Nanobody substitutions against an IrrE N-terminal-like domain

The starting design is a 125-residue nanobody that sits against helices, loops and a strand of its target, a bacterial IrrE N-terminal-like domain-containing protein. Every structure and effect described here is predicted, and none rests on a binding measurement.

Target sequence: MGYYEKGIALELAKKFQTTNPFEIAEHLKIHVFYKNLHPSIMGFYKNYEGNQYICINENLNAQEQIITCSHELGHCLMHKDVNTPFLRTNTFLSVDKFERQANLFAVELLVPDENWHAYATELITINAISKHTGIPEDLLLLKYKKLSRFLV

Starting binder sequence: QVQLVESGGGLVQTGGSLRLSCAASGRTSRIFTMGWFRQAPGKEREFVSSINSFPGGTFYANSVKGRFTISRDNAKNTVYLQMNSLKAEDTAVYYCAATLRFNGRFRDPSLINYWGQGTQVTVSS

Numbering is sequential along each chain, with no antibody scheme applied. In the binder's CDR1, Ser29 forms a backbone-to-backbone hydrogen bond with target Ala62, Arg30 bonds to the backbone of target Glu58, and Phe32 covers a largely hydrophobic patch of target Phe22, Ala62, Gln65 and Ile66. In CDR2, Phe54 rests on target Ile135. In CDR3, the Leu100 backbone bonds to target Gln65, Arg101 lies against target Tyr34 and forms a salt bridge with Glu58, and Phe102 contacts target Phe22, Glu23 and Glu26. All substitutions are in the binder.

1. According to the prediction, the p.Phe32Leu variant binds far worse than the starting design. No reliable complex emerges. Leucine is hydrophobic but lacks a broad, flat ring, so it may cover the target's Phe22 patch poorly. The starting design stays.

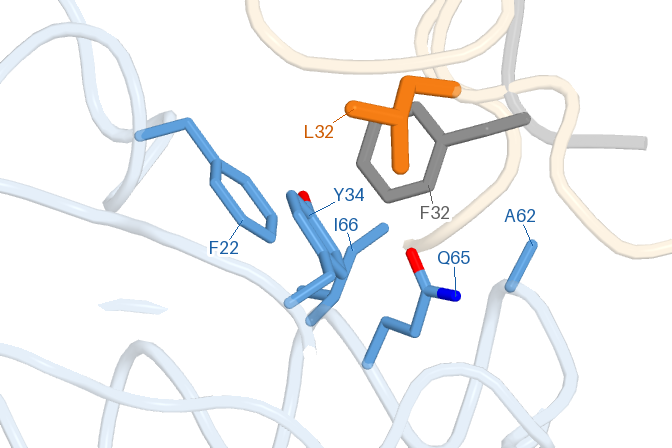
Binder p.Phe32Leu near target Phe22, Ala62, Gln65 and Ile66, with the old side chain gray, the new one orange and target residues blue. Throughout, dashed lines are the polar contacts of just the one model drawn; the description keeps to bonds found in a majority of the models.

2. The p.Phe32Thr variant's affinity probably rises above that of the starting design. Threonine touches only target Ala62, and binder Phe102 leaves target Glu23 and Glu26 to occupy the vacated patch, adding a backbone hydrogen bond to target Tyr34. Binder Phe54 moves from target Ile135 to Thr19, Asn20 and Pro21. Threonine may be small enough to admit the CDR3 ring where leucine is not. This becomes the best design so far.

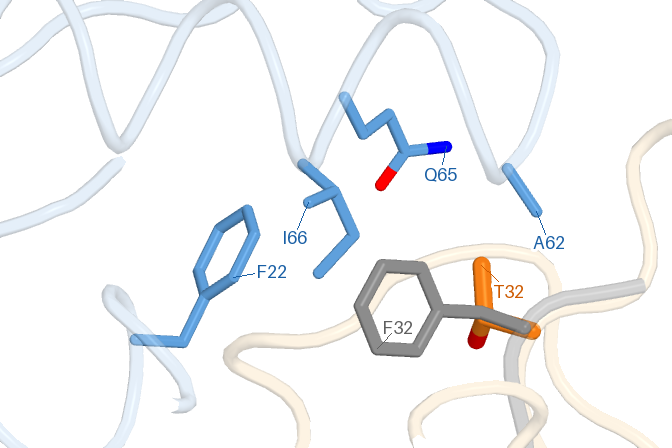
Binder p.Phe32Thr near target Phe22, Ala62, Gln65 and Ile66.

3. With p.Phe54Tyr, p.Arg101Lys and p.Phe102Tyr in place, the binder appears roughly to match the best design so far. Binder Tyr54 trades the old packing around target Asn20 for contact with Ile135 and a hydrogen bond to the Leu110 backbone. Lys101 keeps target Tyr34 but loses the salt bridge, while Tyr102 preserves the phenylalanine's contacts. Gains and losses may cancel, and nothing is carried forward.

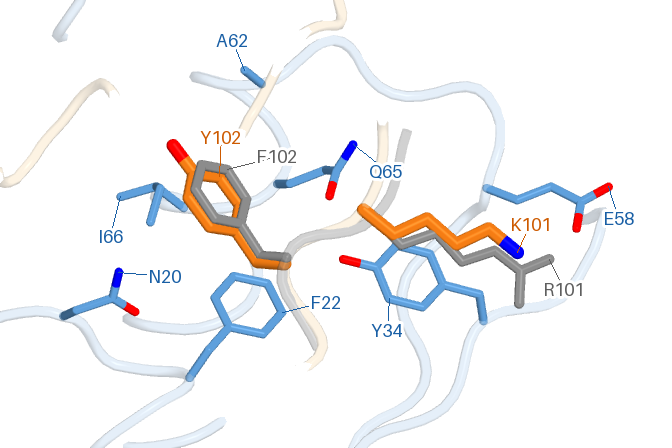
Binder p.Phe102Tyr and p.Arg101Lys near target Phe22, Tyr34, Glu58 and Gln65.

4. The variant with p.Ser29Phe, p.Arg101Gly and p.Arg105Lys is predicted to bind far worse than the best design so far. Its placement is uncertain. Glycine removes the side chain that meets target Tyr34 and Glu58, phenylalanine may crowd the backbone bond to target Ala62, and lysine may alter binder Arg105's salt bridge with target Glu26. These effects cannot be separated, and all three substitutions are dropped.

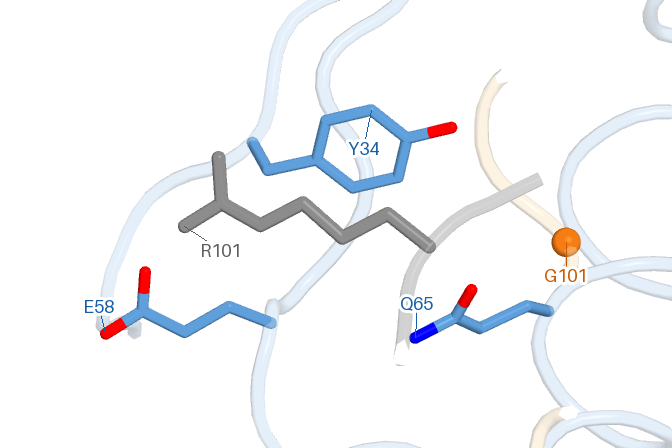
Binder p.Arg101Gly near target Tyr34, Glu58 and Gln65.

5. With p.Arg30Asn and p.Thr32Phe, affinity probably sinks below that of the best design so far. Binder Asn30 loses the bond to target Glu58 and only grazes Asn61 and Ala62. Binder Phe32 reclaims its patch, while Phe102 loses target Ala62, Gln65 and the bond to Tyr34. This suggests that the two rings compete for one site, though Asn30 may also contribute. Neither substitution is kept.

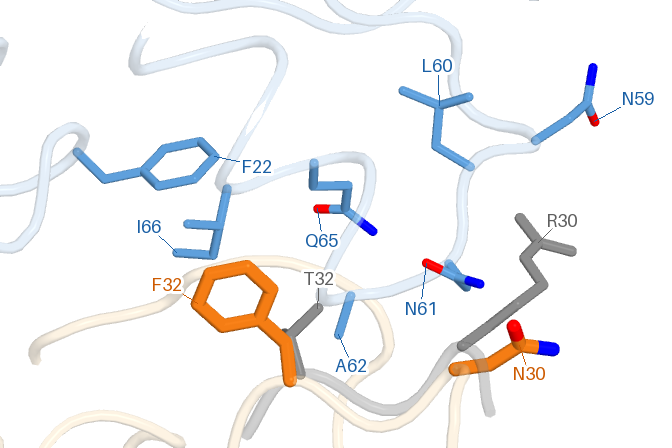
Binder p.Thr32Phe and p.Arg30Asn near target Phe22, Asn61, Ala62 and Gln65.

6. With p.Thr32Gln, p.Phe54Val and p.Asn103Gly in place, the binder appears to underperform the best design so far by a wide margin. No dependable binding mode is found. Glutamine may crowd the CDR3 ring, valine offers less surface to the target's Thr19 loop, and glycine removes the side chain lying on target Val32 and Tyr34. Any could matter, and the variant is discarded.

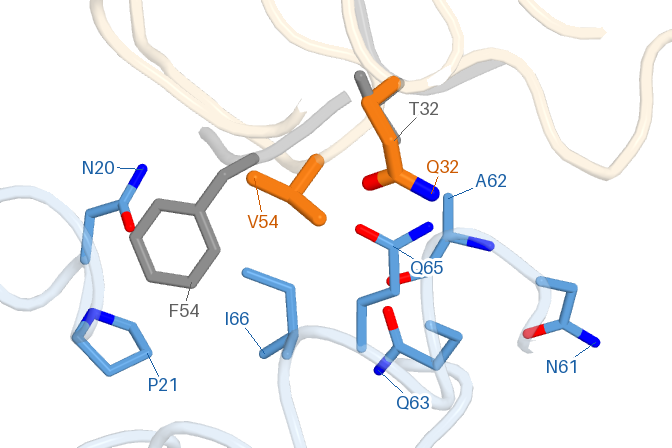
Binder p.Phe54Val and p.Thr32Gln, laid onto the earlier pose, near target Asn20, Pro21, Ala62 and Ile66.

7. According to the prediction, the variant with p.Asn52Asp, p.Phe59Arg and p.Phe102Val binds far worse than the best design so far. It has no convincing docked position. Binder Asn52 and Phe59 only brush target Asn20 and Glu23, so losing the central ring at 102 is the likeliest cause, although the new charges could also matter. None is retained.

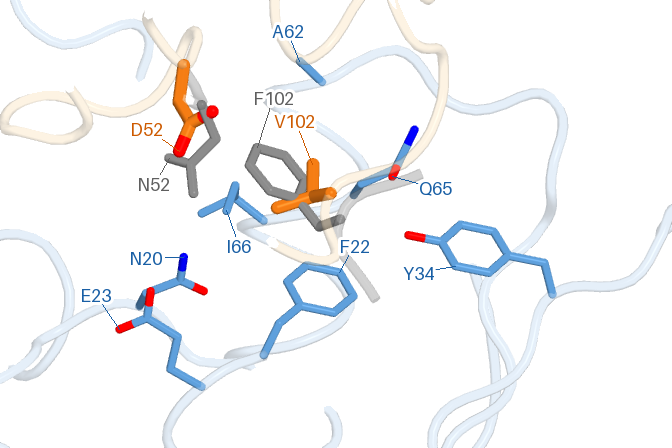
Binder p.Phe102Val and p.Asn52Asp near target Asn20, Phe22, Gln65 and Ile66.

8. With p.Pro55Lys, p.Arg101Lys and p.Phe102Tyr, affinity probably rises above that of the best design so far. Where proline has no stable contact, binder Lys55 hydrogen-bonds to target Thr19 and the Leu110 backbone, a role that suits a long, flexible donor. Tyr102 holds the patch and adds a backbone hydrogen bond with target Gln65. Lys101 again loses the salt bridge, and Phe54 releases target Pro21. Since variant 3 shares both CDR3 substitutions without gaining, Lys55 is the likely contributor, though it is not tested alone. All three are carried forward.

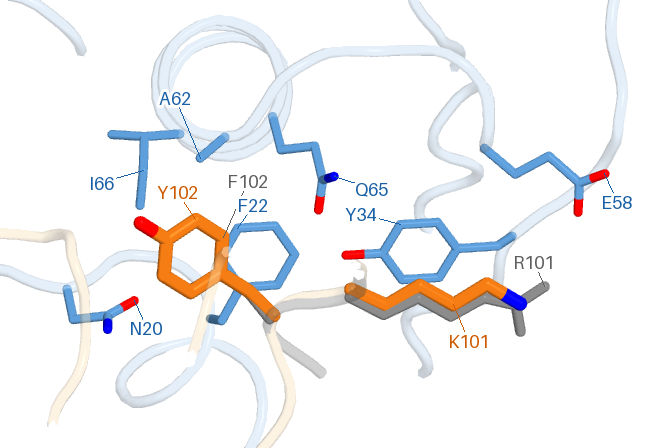
Binder p.Phe102Tyr and p.Arg101Lys near target Phe22, Tyr34, Glu58 and Gln65.

9. With p.Asn52Gln, p.Phe59Asn and p.Tyr102Ile in place, the binder appears to fall far short of the best design so far. The complex is poorly defined. As in variant 7, two marginal binder positions change along with the central ring, and a branched aliphatic side chain may be unable to span the target's Phe22 patch. The variant is set aside.

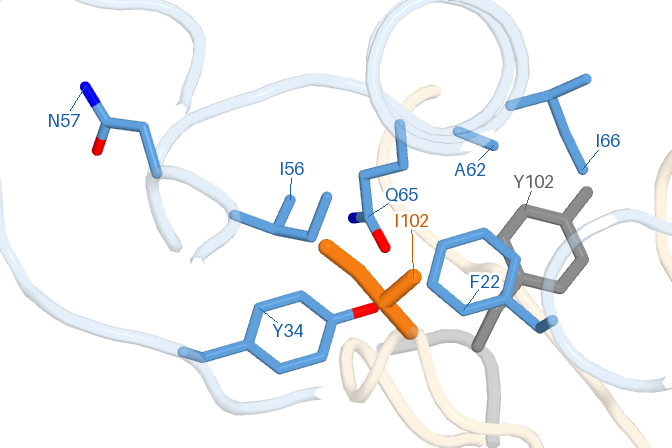
Binder p.Tyr102Ile, laid onto the earlier pose, near target Phe22, Tyr34, Gln65 and Ile66.

10. The p.Phe54Tyr variant is predicted to bind about as well as the best design so far. The ring still contacts target Thr19, Asn20, Ile66 and Leu110, and tyrosine adds hydrogen bonds to Thr19. These may merely replace bonds to water, giving little net benefit. Binder Phe54 stays.

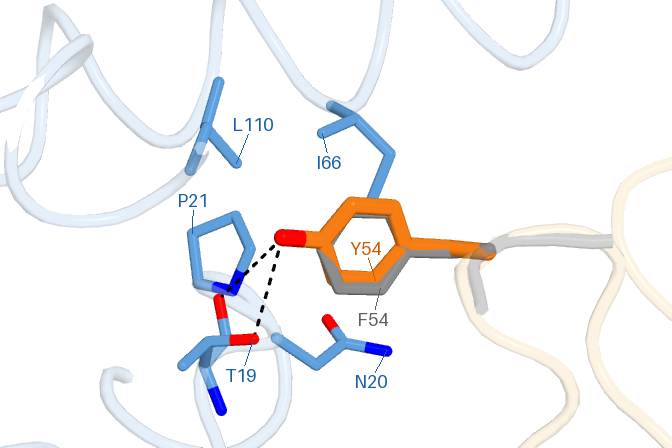
Binder p.Phe54Tyr near target Thr19, Asn20, Ile66 and Leu110.

11. With p.Arg30Gly and p.Tyr102Leu, affinity probably sinks far below that of the best design so far. No trustworthy pose results. Glycine removes binder Arg30's packing against target Asn59 and Asn61, while leucine removes the ring from the patch. The result fits a need for an aromatic residue at 102, but either substitution could be responsible. Both are dropped.

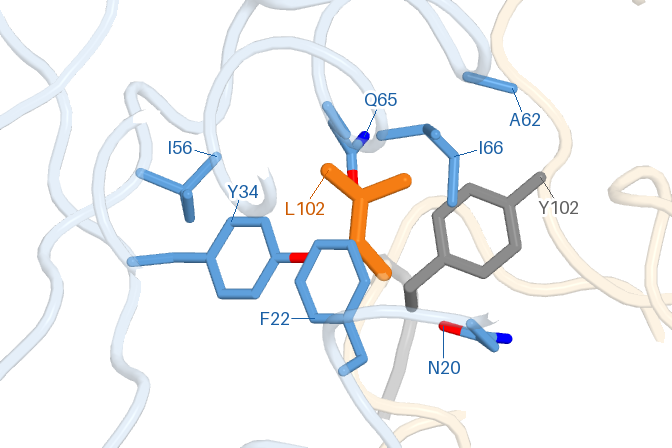
Binder p.Tyr102Leu, laid onto the earlier pose, near target Phe22, Tyr34, Gln65 and Ile66.

12. With p.Ser29Asp and p.Leu100Val in place, the binder appears to outbind the best design so far. Binder Asp29 keeps the backbone bond to target Ala62 and adds contact with Asn61, a polar neighbor suited to a small polar side chain. Val100 keeps the backbone bond to target Gln65. The contacts change too little to explain the gain fully or assign it to either substitution. Both are carried forward.

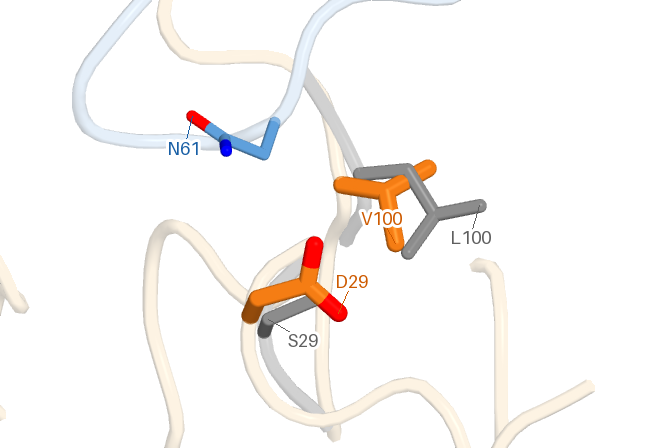
Binder p.Ser29Asp and p.Leu100Val, shown with target Asn61.

13. According to the prediction, the p.Arg107Ser variant binds essentially no differently from the best design so far. Neither side chain makes lasting contact with the target, which probably explains why this CDR3 position tolerates losing both bulk and charge. Binder Arg107 stays.

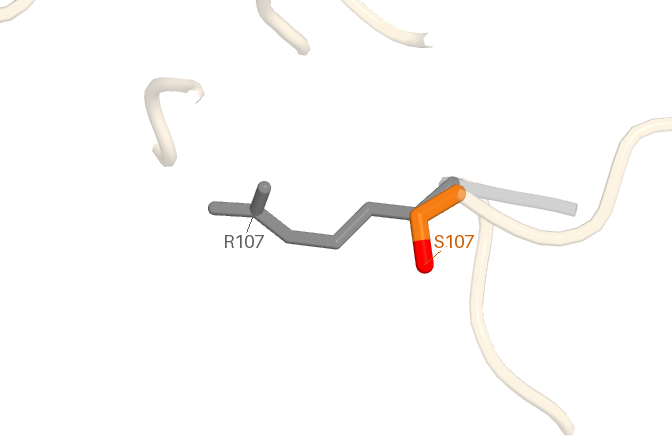
Binder p.Arg107Ser, with no target residue close enough to be drawn.

14. With p.Arg30Leu and p.Lys101Ile, affinity probably sinks far below that of the best design so far. The binder cannot be placed reliably. Binder Arg30 only skims target Glu58, Asn61 and Ala62, while Lys101 lies against target Tyr34. Replacing both with hydrophobic residues may remove a favorable attraction to the acidic Glu58. Neither substitution is kept.

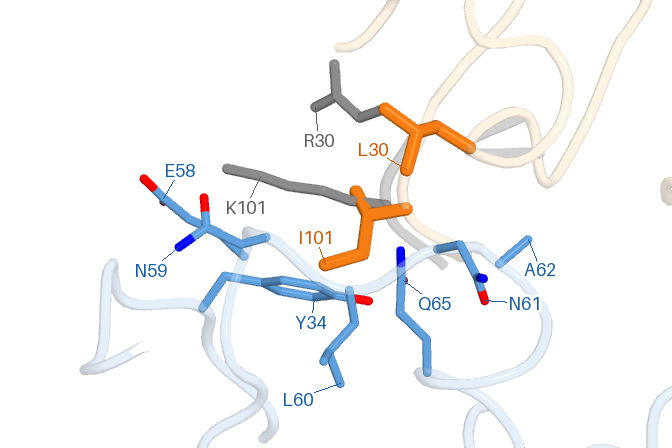
Binder p.Lys101Ile and p.Arg30Leu, laid onto the earlier pose, near target Tyr34, Glu58 and Asn61.

15. With p.Lys101Asp and p.Asn103Asp in place, the binder appears to underperform the best design so far greatly. No credible complex is obtained. Both original side chains rest on target Tyr34, and two carboxylates there may repel target Glu58 and be costly to shield from water. Both substitutions are rejected.

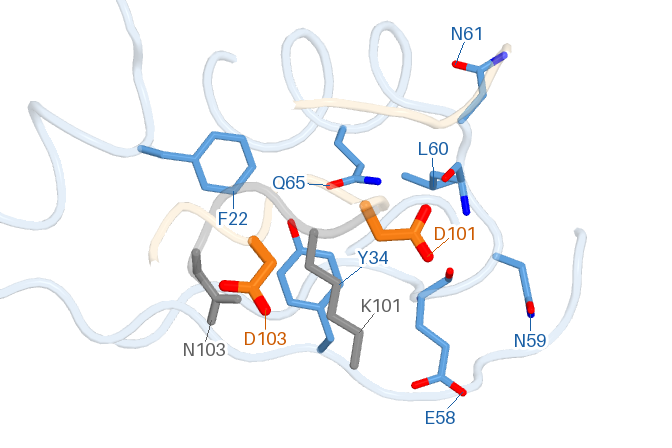
Binder p.Asn103Asp and p.Lys101Asp, laid onto the earlier pose, near target Tyr34 and Glu58.

The best design overall is variant 12, which carries p.Ser29Asp, p.Phe32Thr, p.Pro55Lys, p.Leu100Val, p.Arg101Lys and p.Phe102Tyr. Its interface is modelled with confidence, and it is predicted to bind far better than the starting design.

Final binder sequence: QVQLVESGGGLVQTGGSLRLSCAASGRTDRITTMGWFRQAPGKEREFVSSINSFKGGTFYANSVKGRFTISRDNAKNTVYLQMNSLKAEDTAVYYCAATVKYNGRFRDPSLINYWGQGTQVTVSS

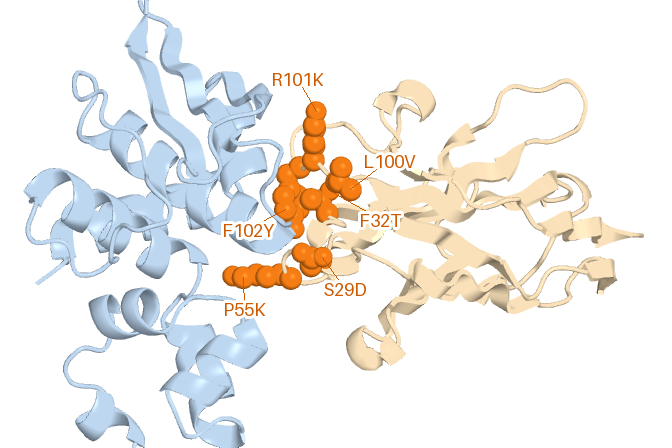
The whole final complex, with the target pale blue, the binder pale orange and side chains that differ from the start as orange spheres.

For this target, the predictions favor one aromatic ring on the patch of Phe22, Ala62, Gln65 and Ile66, supplied by binder position 102, with a small threonine at 32 leaving room. They favor a second ring at binder 54 against target Thr19, Asn20, Ile66 and Leu110, and lysine at 55 donating hydrogen bonds beside it. At target Tyr34, they favor a long basic side chain at binder 101 and neutral asparagine at 103. Binder Asp29 and Val100 hold backbone bonds to target Ala62 and Gln65, and Arg30 is best retained.

The predictions disfavor leucine at binder 32 and, on evidence from combined substitutions only, glutamine or a competing ring at 32, aliphatic residues at 102, loss of positive charge at 30 or 101, and acidic side chains at 101 and 103.